The target, a YcxB-like domain-containing protein from Xanthomonas: MAAPGYAAPPFLEIALEKPLTVTLEAAFAGLTFLPWFAWAHNSLNPMLILHADHVEYRVLRTRTRPYREIASVDYRKAWGTENVVLAFQGAKTTFIANTGLRRRTREAIAFLQQQGCPLSARAQALMLPRSP

The starting minibinder: EDDGAVVFVPGGDILVVYGPPPKSAEEFRRDFNKLARFLFERYAGNRAKRRRIRRIVKEFRREFRRNPENRAAFFRYMAQLASILSQ

Predicted starting complex, target first:
């Protein structure tokens, strides 16, 4: 996201206007009513970019949603994956982003938390300064 | 807490078991039916996709009756349903 007029605002809003491009190993689609289940297609072009006021993401087709439409940010770990899971208001499909690294997952979730997105219990636990 | 698996489906789709799957055949059948209902409602205006959903459900039910422990086949039918979302 290029914001050409932002030389003027020198405070907190400048810090929030740089998008965070989250490095992904893979992305999947899931369903809120089937938490064990996810699917993808062989043509992988995953993307997750956290903009100042919206999320931009892709499993097969690029989607955008304002942060207020995110109903839940969850953390899931499975078979060497480190995943951010986004559920959306009024939707039963979820976006699952395998970042591959806990550090990447924490960074993405922290950004989403700062935007006011609600965190699940697992995501909250991941954000605590406990361990790895 | 790594308890996922990857199941490849013919036709290029990848099914990921992203947490503990249902432990019993009956629980699996309930989850399969949830996915089938979701897809059927989602594609209310698409006769071709609804016909494919019905066919997959029919084949799953037949296999469930004949071989209720054939979990590999059940995962394949689940993936066939999910592949409708990618089309």
């Amino acid at each position: 996201m290029a914001a050409p007029g932002y030389a003027a605002p020198p405070f907190l809003e400048i810090a929030l206007e740089k998008p965070l491009t989250v490095t992904l190993e893979a992305a999947f689609a899931g369903l809120t009513f089937l938490p064990w289940f996810a699917w993808a297609h062989n043509s992988l072009n995953p993307m997750l970019i956290l903009h100042a006021d919206h999320v931009e993401y892709r499993v097969l087709r690029t989607r955008t949603r304002p942060y207020r439409e995110i109903a839940s940010v969850d953390y899931r770990k499975a078979w060497g994956t480190e995943n951010v899971v986004l559920a959306f208001q009024g939707a039963k499909t979820t976006f699952i982003a395998n970042t591959g690294l806990r550090r990447r997952t924490r960074e993405a979730i922290a950004f989403l938390q700062q935007q006011g997105c609600p965190l699940s219990a697992r995501a909250q636990a991941l954000m605590l300064p406990r361990s790895p | 807490e790594d308890d996922g698996a990857v199941v490849f489906v013919p036709g290029g789709d990848i099914l990921v078991v992203y947490g503990p799957p249902p432990k019993s055949a009956e629980e699996f059948r309930r989850d399969f039916n949830k996915l089938a209902r979701f897809l059927f409602e989602r594609y209310a205006g698409n006769r071709a996709k609804r016909r494919r959903i019905r066919r997959i459900v029919k084949e799953f039910r037949r296999e469930f009756r004949r071989n209720p422990e054939n979990r590999a086949a059940f995962f394949r039918y689940m993936a066939q349903l999910a592949s409708i979302l990618s089309q």

The binder's second strand paired with a target strand, making backbone hydrogen bonds to target W36, A38, A40 and N42. Its first helix covered target L31, F33, L34, K92 and T93, while its third lay against target W36, F37, W39 and L60. Every structure and effect described here was computed, not measured. Mutations always refer to the binder, and the starting design served as the initial running best.

The A82K/S86L variant's affinity was estimated to be far lower than that of the running best. In the third helix, K82 still touched target F37 and W39, while L86 exchanged target L60 for W39 and H41. A long, charged lysine may have fitted poorly where a small alanine had met two aromatic rings.

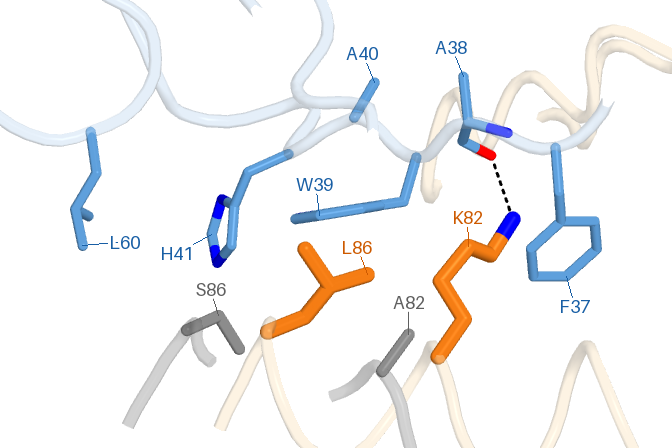
A82K and S86L near target F37, W39, H41 and L60, with old side chains gray, new ones orange and target residues blue. The close-ups each come from a single predicted structure, whose polar contacts are dashed; only those that persist from model to model count as bonds in the text.

The thing to know about D2N/G12L is that it left predicted binding about the same. Near the N-terminus, N2 lost the aspartate's contacts with target A78 and W79, including a hydrogen bond, so these seemed dispensable. In the second strand, L12 kept its bond to target N42, which used only backbone atoms.

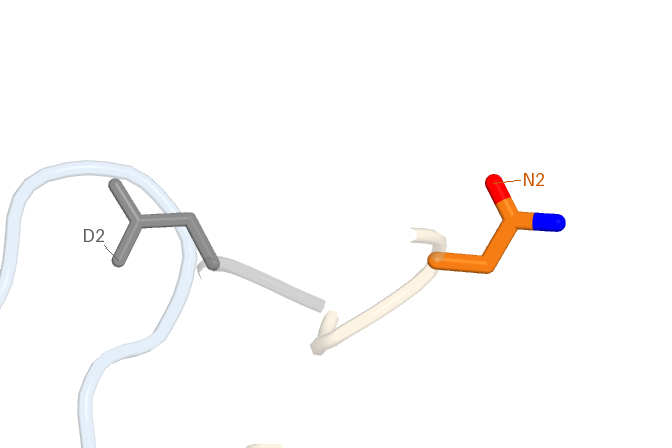
D2N, with the old binder laid onto the new pose and no target residue close enough to draw.

In simulations, F38N/L85A was predicted to bind less favorably than the running best. In the first helix, binder F38 had reached target F33, K92 and T93, but the small, polar asparagine reached only F33. Position 85, in the third helix, had no steady contact either way, making the lost ring the likelier cause.

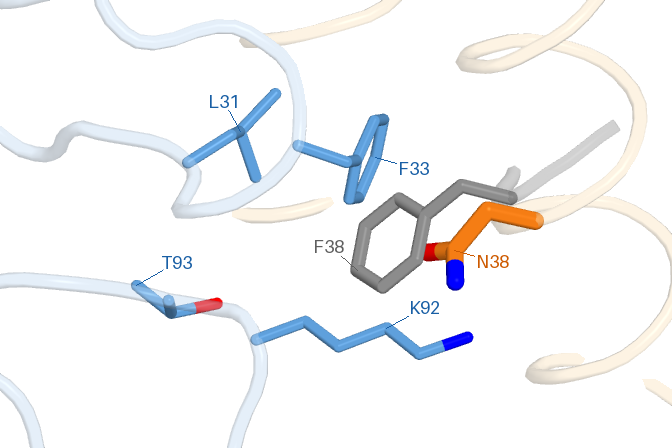
F38N beside target L31, F33, K92 and T93.

Evaluating L15V/P20N suggested better predicted binding, and this variant became the running best. V15 lay against target F37 as leucine had, and loop position 20 still only grazed target W36. Binder Y18 lost a hydrogen bond to target N83. The contacts did not explain the gain, though β-branched valine may have steadied the pairing strand.

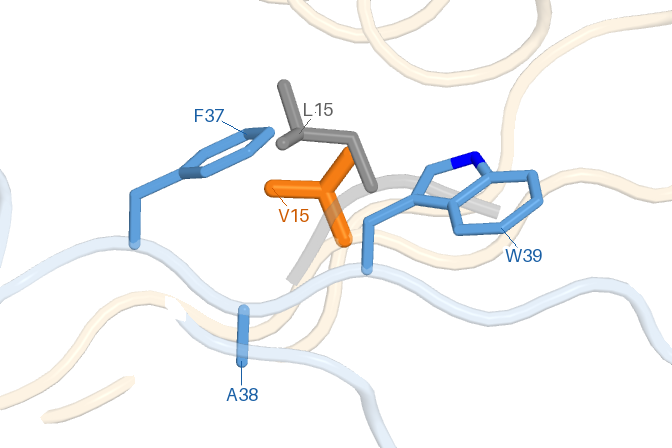
L15V beside target F37, A38 and W39.

The affinity of L35G/L85I was predicted to fall far below that of the running best. Binder L35 had lightly touched target L31, F33, L34 and F37, and glycine brushed only F33 and L34. I85 lost a faint contact with target L60. Such small changes hardly explained the drop, but glycine may also have loosened the first helix.

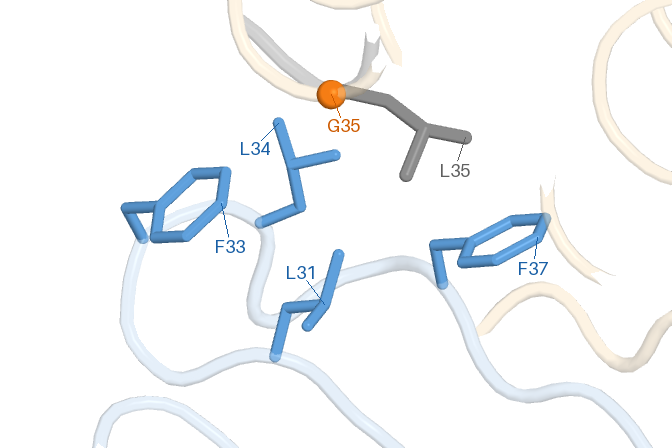
L35G among target L31, F33, L34 and F37.

D13K/P22L greatly weakened the modelled interaction. In the pairing strand, binder D13 had hydrogen-bonded to target W39, whereas lysine, a poor acceptor, lay against target H41. In the following loop, L22 lost proline's contact with target W36. The pose also shifted, and binder Y18 left target R76 and N83. Either mutation could have been responsible.

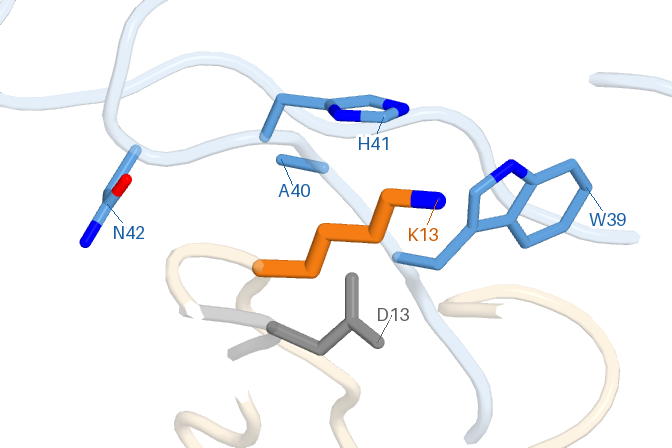
D13K near target W39, A40, H41 and N42.

In the simulated complex, F75W/A82I was expected to bind less well than the running best. W75, in the third helix, still met target W36, but I82 kept target F37 while losing W39. Binder M78 also lost target F37, and binder F28 lost target W36. The added bulk plausibly disturbed the helix's fit against these rings.

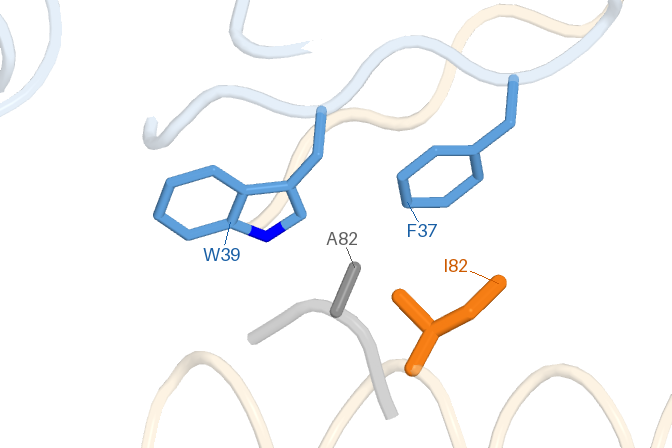
A82I beside target F37 and W39.

Calculations on G12Q/F38L predicted much poorer binding. Q12 kept its backbone bond to target N42 and added contacts with H41 and N42, while binder G11 lost its bond to target H41. L38 retained target F33 and K92 but lost L31. Since position 12 had accepted leucine earlier, the missing ring was the stronger suspect.

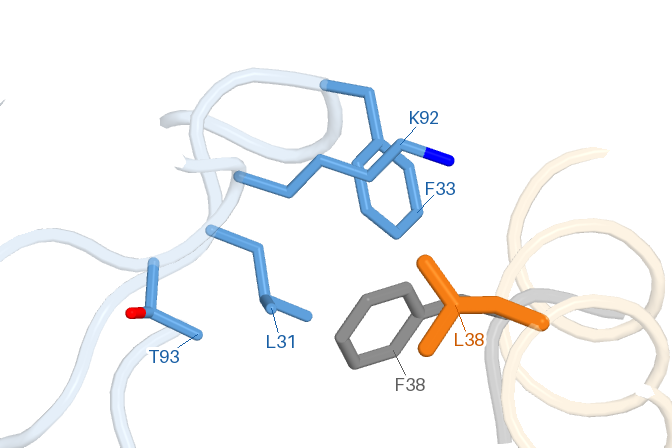
F38L near target L31, F33, K92 and T93.

The Y18F/A48R variant's affinity was estimated to exceed that of the running best, and both mutations were carried forward. Just past the pairing strand, F18 kept the backbone bond to target W36 and the contacts with W36, R76, A78, N83 and I96, exchanging A38 for K77. The pocket apparently did not need tyrosine's hydroxyl. R48, in the second helix, made no steady contact, although an indirect contribution remained possible.

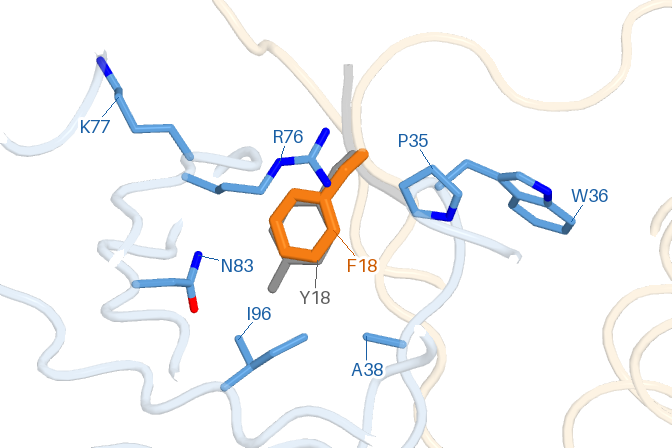
Y18F among target W36, A38, R76, K77, N83 and I96.

The point about F18Y/F75Y is that predicted binding hardly changed, so the running best stayed. Y18 lost target K77, N83 and I96 but kept W36, R76 and A78, and Y75 still rested on target W36. Either ring therefore seemed acceptable at 18, a caution against crediting the previous gain to Y18F alone.

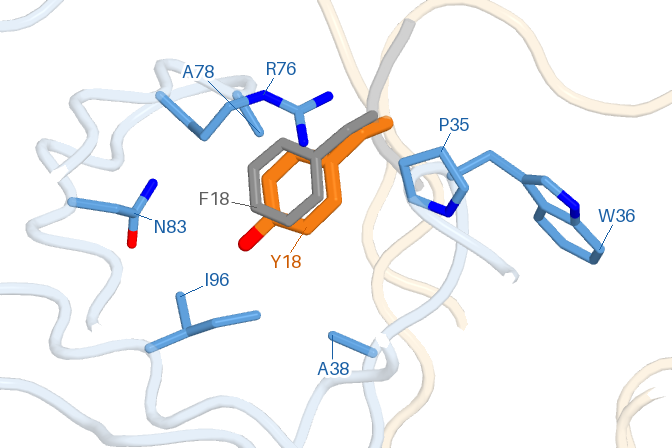
F18Y among target W36, R76, A78, N83 and I96.

In simulations, V15I/K23E was predicted to bind more favorably, and it became the running best. I15 still met target F37, and loop position 23 had no steady contact before or after. Binder K34 gained target L34, while binder D13 packed less against target W39. Isoleucine kept β-branching and added a carbon, which may have suited F37, but the charge reversal at 23 could also have helped.

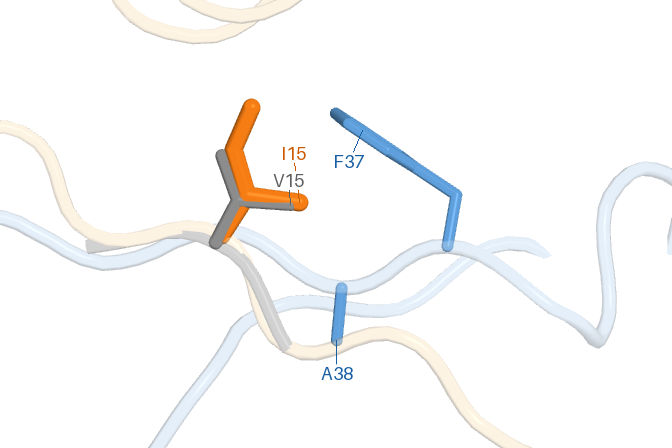
V15I beside target F37 and A38.

Modelling I14L/M78F pointed to much poorer binding. L14 kept its backbone bond to target A40 but moved its side-chain contact from target N42 to F28. F78 added target L34 to W36 and F37, yet binder V17 and F28 both lost target W36. A rigid ring replacing flexible methionine may have crowded this cluster, and the strand also lost a β-branched residue.

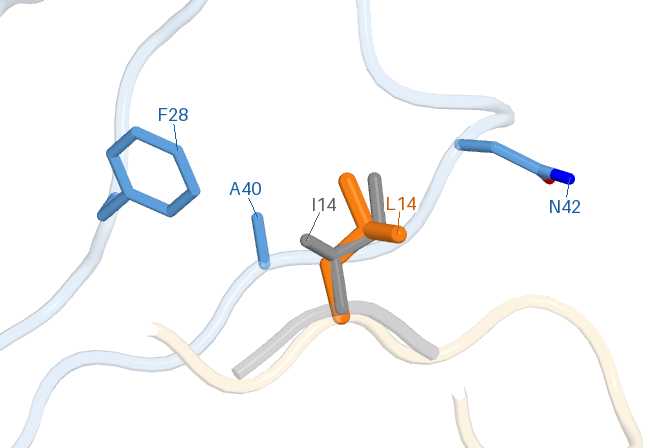
I14L near target F28, A40 and N42.

The estimated affinity of F38L/L85S was far below that of the running best. Of target L31, F33, K92 and T93, L38 retained only F33, while S85 merely brushed target W39 and L60. Binder R42 gained a hydrogen bond to target T93 and moved away from the like-charged target R63, but this apparently could not offset the lost packing.

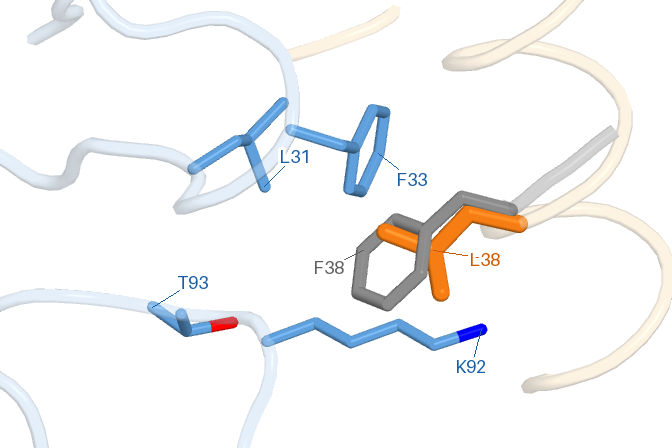
F38L beside target L31, F33, K92 and T93.

F18P/F38Y was predicted to weaken the interaction greatly. Proline, which has no backbone NH, lost the bond to target W36 and all the ring's contacts, touching only target W79. Y38 kept target L31, F33 and K92 and hydrogen-bonded to T93. The emptied pocket at 18 was the more plausible cause.

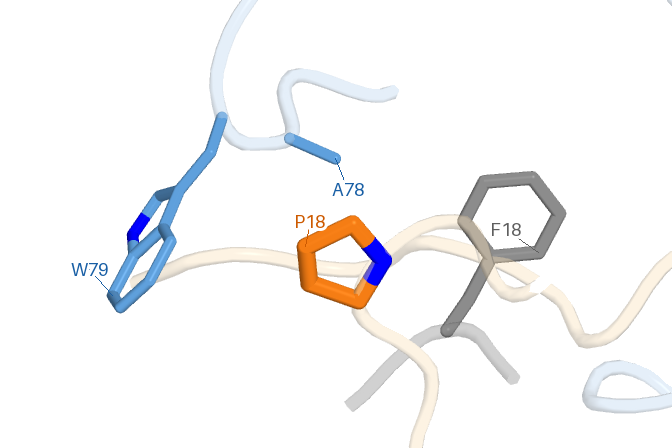
F18P near target A78 and W79, with the old binder laid onto the new pose.

In the modelled complex, P22M/A79I was expected to bind far less favorably than the running best. M22 lost proline's contact with target W36, as did binder V17, and I79 in the third helix lost alanine's light touch on target W39. As with leucine earlier, replacing proline may have relaxed the loop that held W36, though neither variant isolated that change.

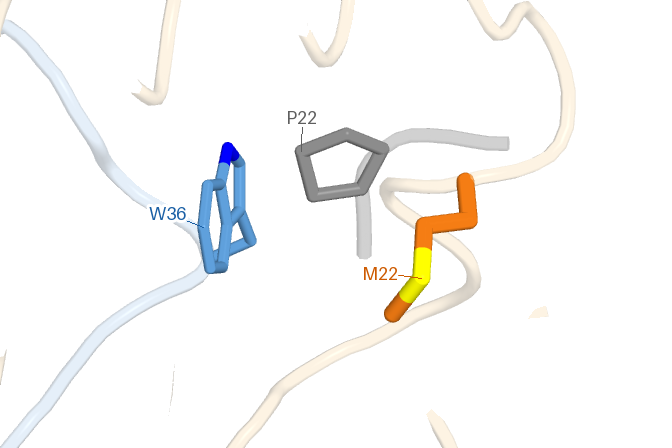
P22M beside target W36.

Evaluating D31L/F38L suggested much poorer predicted binding. Binder D31, in the first helix, had touched target L34 and hydrogen-bonded to target W36, a bond leucine's side chain cannot make. Binder F38 had covered target L31, F33, K92 and T93. The variant could not be placed reliably on the target, so its new contacts were unknown.

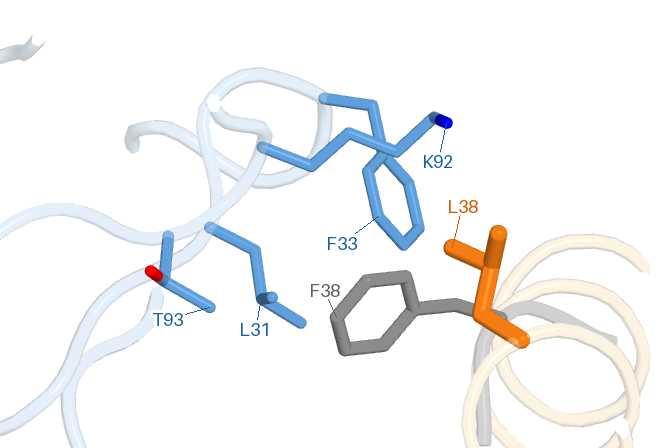
F38L with target L31, F33, K92 and T93.

The M78F/A82L variant's affinity was estimated to be much lower than that of the running best. F78 again added target L34, and L82 kept target F37 and W39. However, binder V17 lost target W36, binder K34 lost target L34, and binder L35 lost target F37. The larger side chains seemed to make contacts at their neighbors' expense.

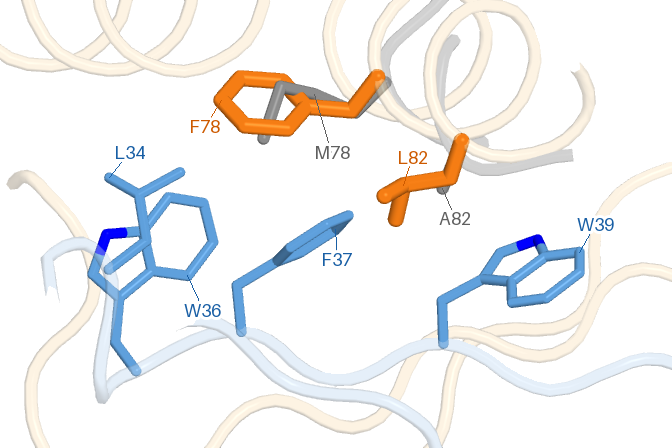
M78F and A82L against target L34, W36, F37 and W39.

The best design overall was thus the V15I/K23E variant, carrying L15I/Y18F/P20N/K23E/A48R relative to the start. It had a confidently modelled interface and was predicted to bind far better than the starting design.

Its sequence: EDDGAVVFVPGGDIIVVFGNPPESAEEFRRDFNKLARFLFERYAGNRRKRRRIRRIVKEFRREFRRNPENRAAFFRYMAQLASILSQ

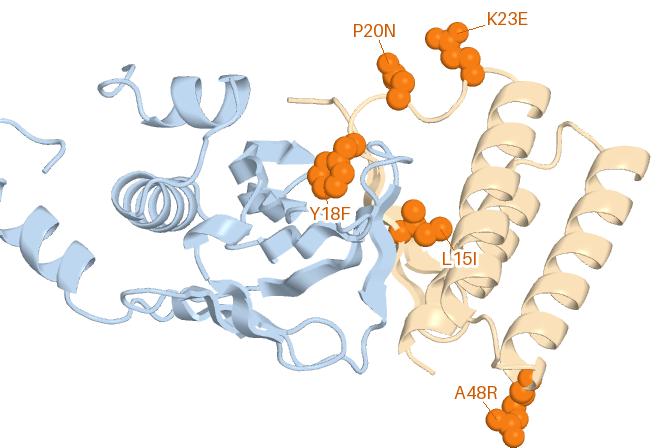
The final complex, with the target pale blue, the binder pale orange and side chains that differ from the start as orange spheres.

Because mutations came in pairs, the lessons for individual positions remain inferences. The predictions favored a binder strand with backbone bonds from positions 12, 14, 16 and 18 to target N42, A40, A38 and W36. Along it, they favored isoleucine at 14, a β-branched residue, preferably isoleucine, at 15 against target F37, and aspartate at 13 to bond with target W39. Two aromatic anchors appeared to carry much of the interface: phenylalanine or tyrosine at 18, near target W36 and R76, and phenylalanine at 38, across target L31, F33, K92 and T93.

Around target W36, the predictions favored keeping binder P22, D31, M78 and a phenylalanine or tyrosine at 75, with binder L35 and a small A82 against target F37. They disfavored proline at 18, smaller side chains at 38, glycine at 35, a rigid ring at 78 and extra bulk at 82, where close packing seemed to matter more than added contacts.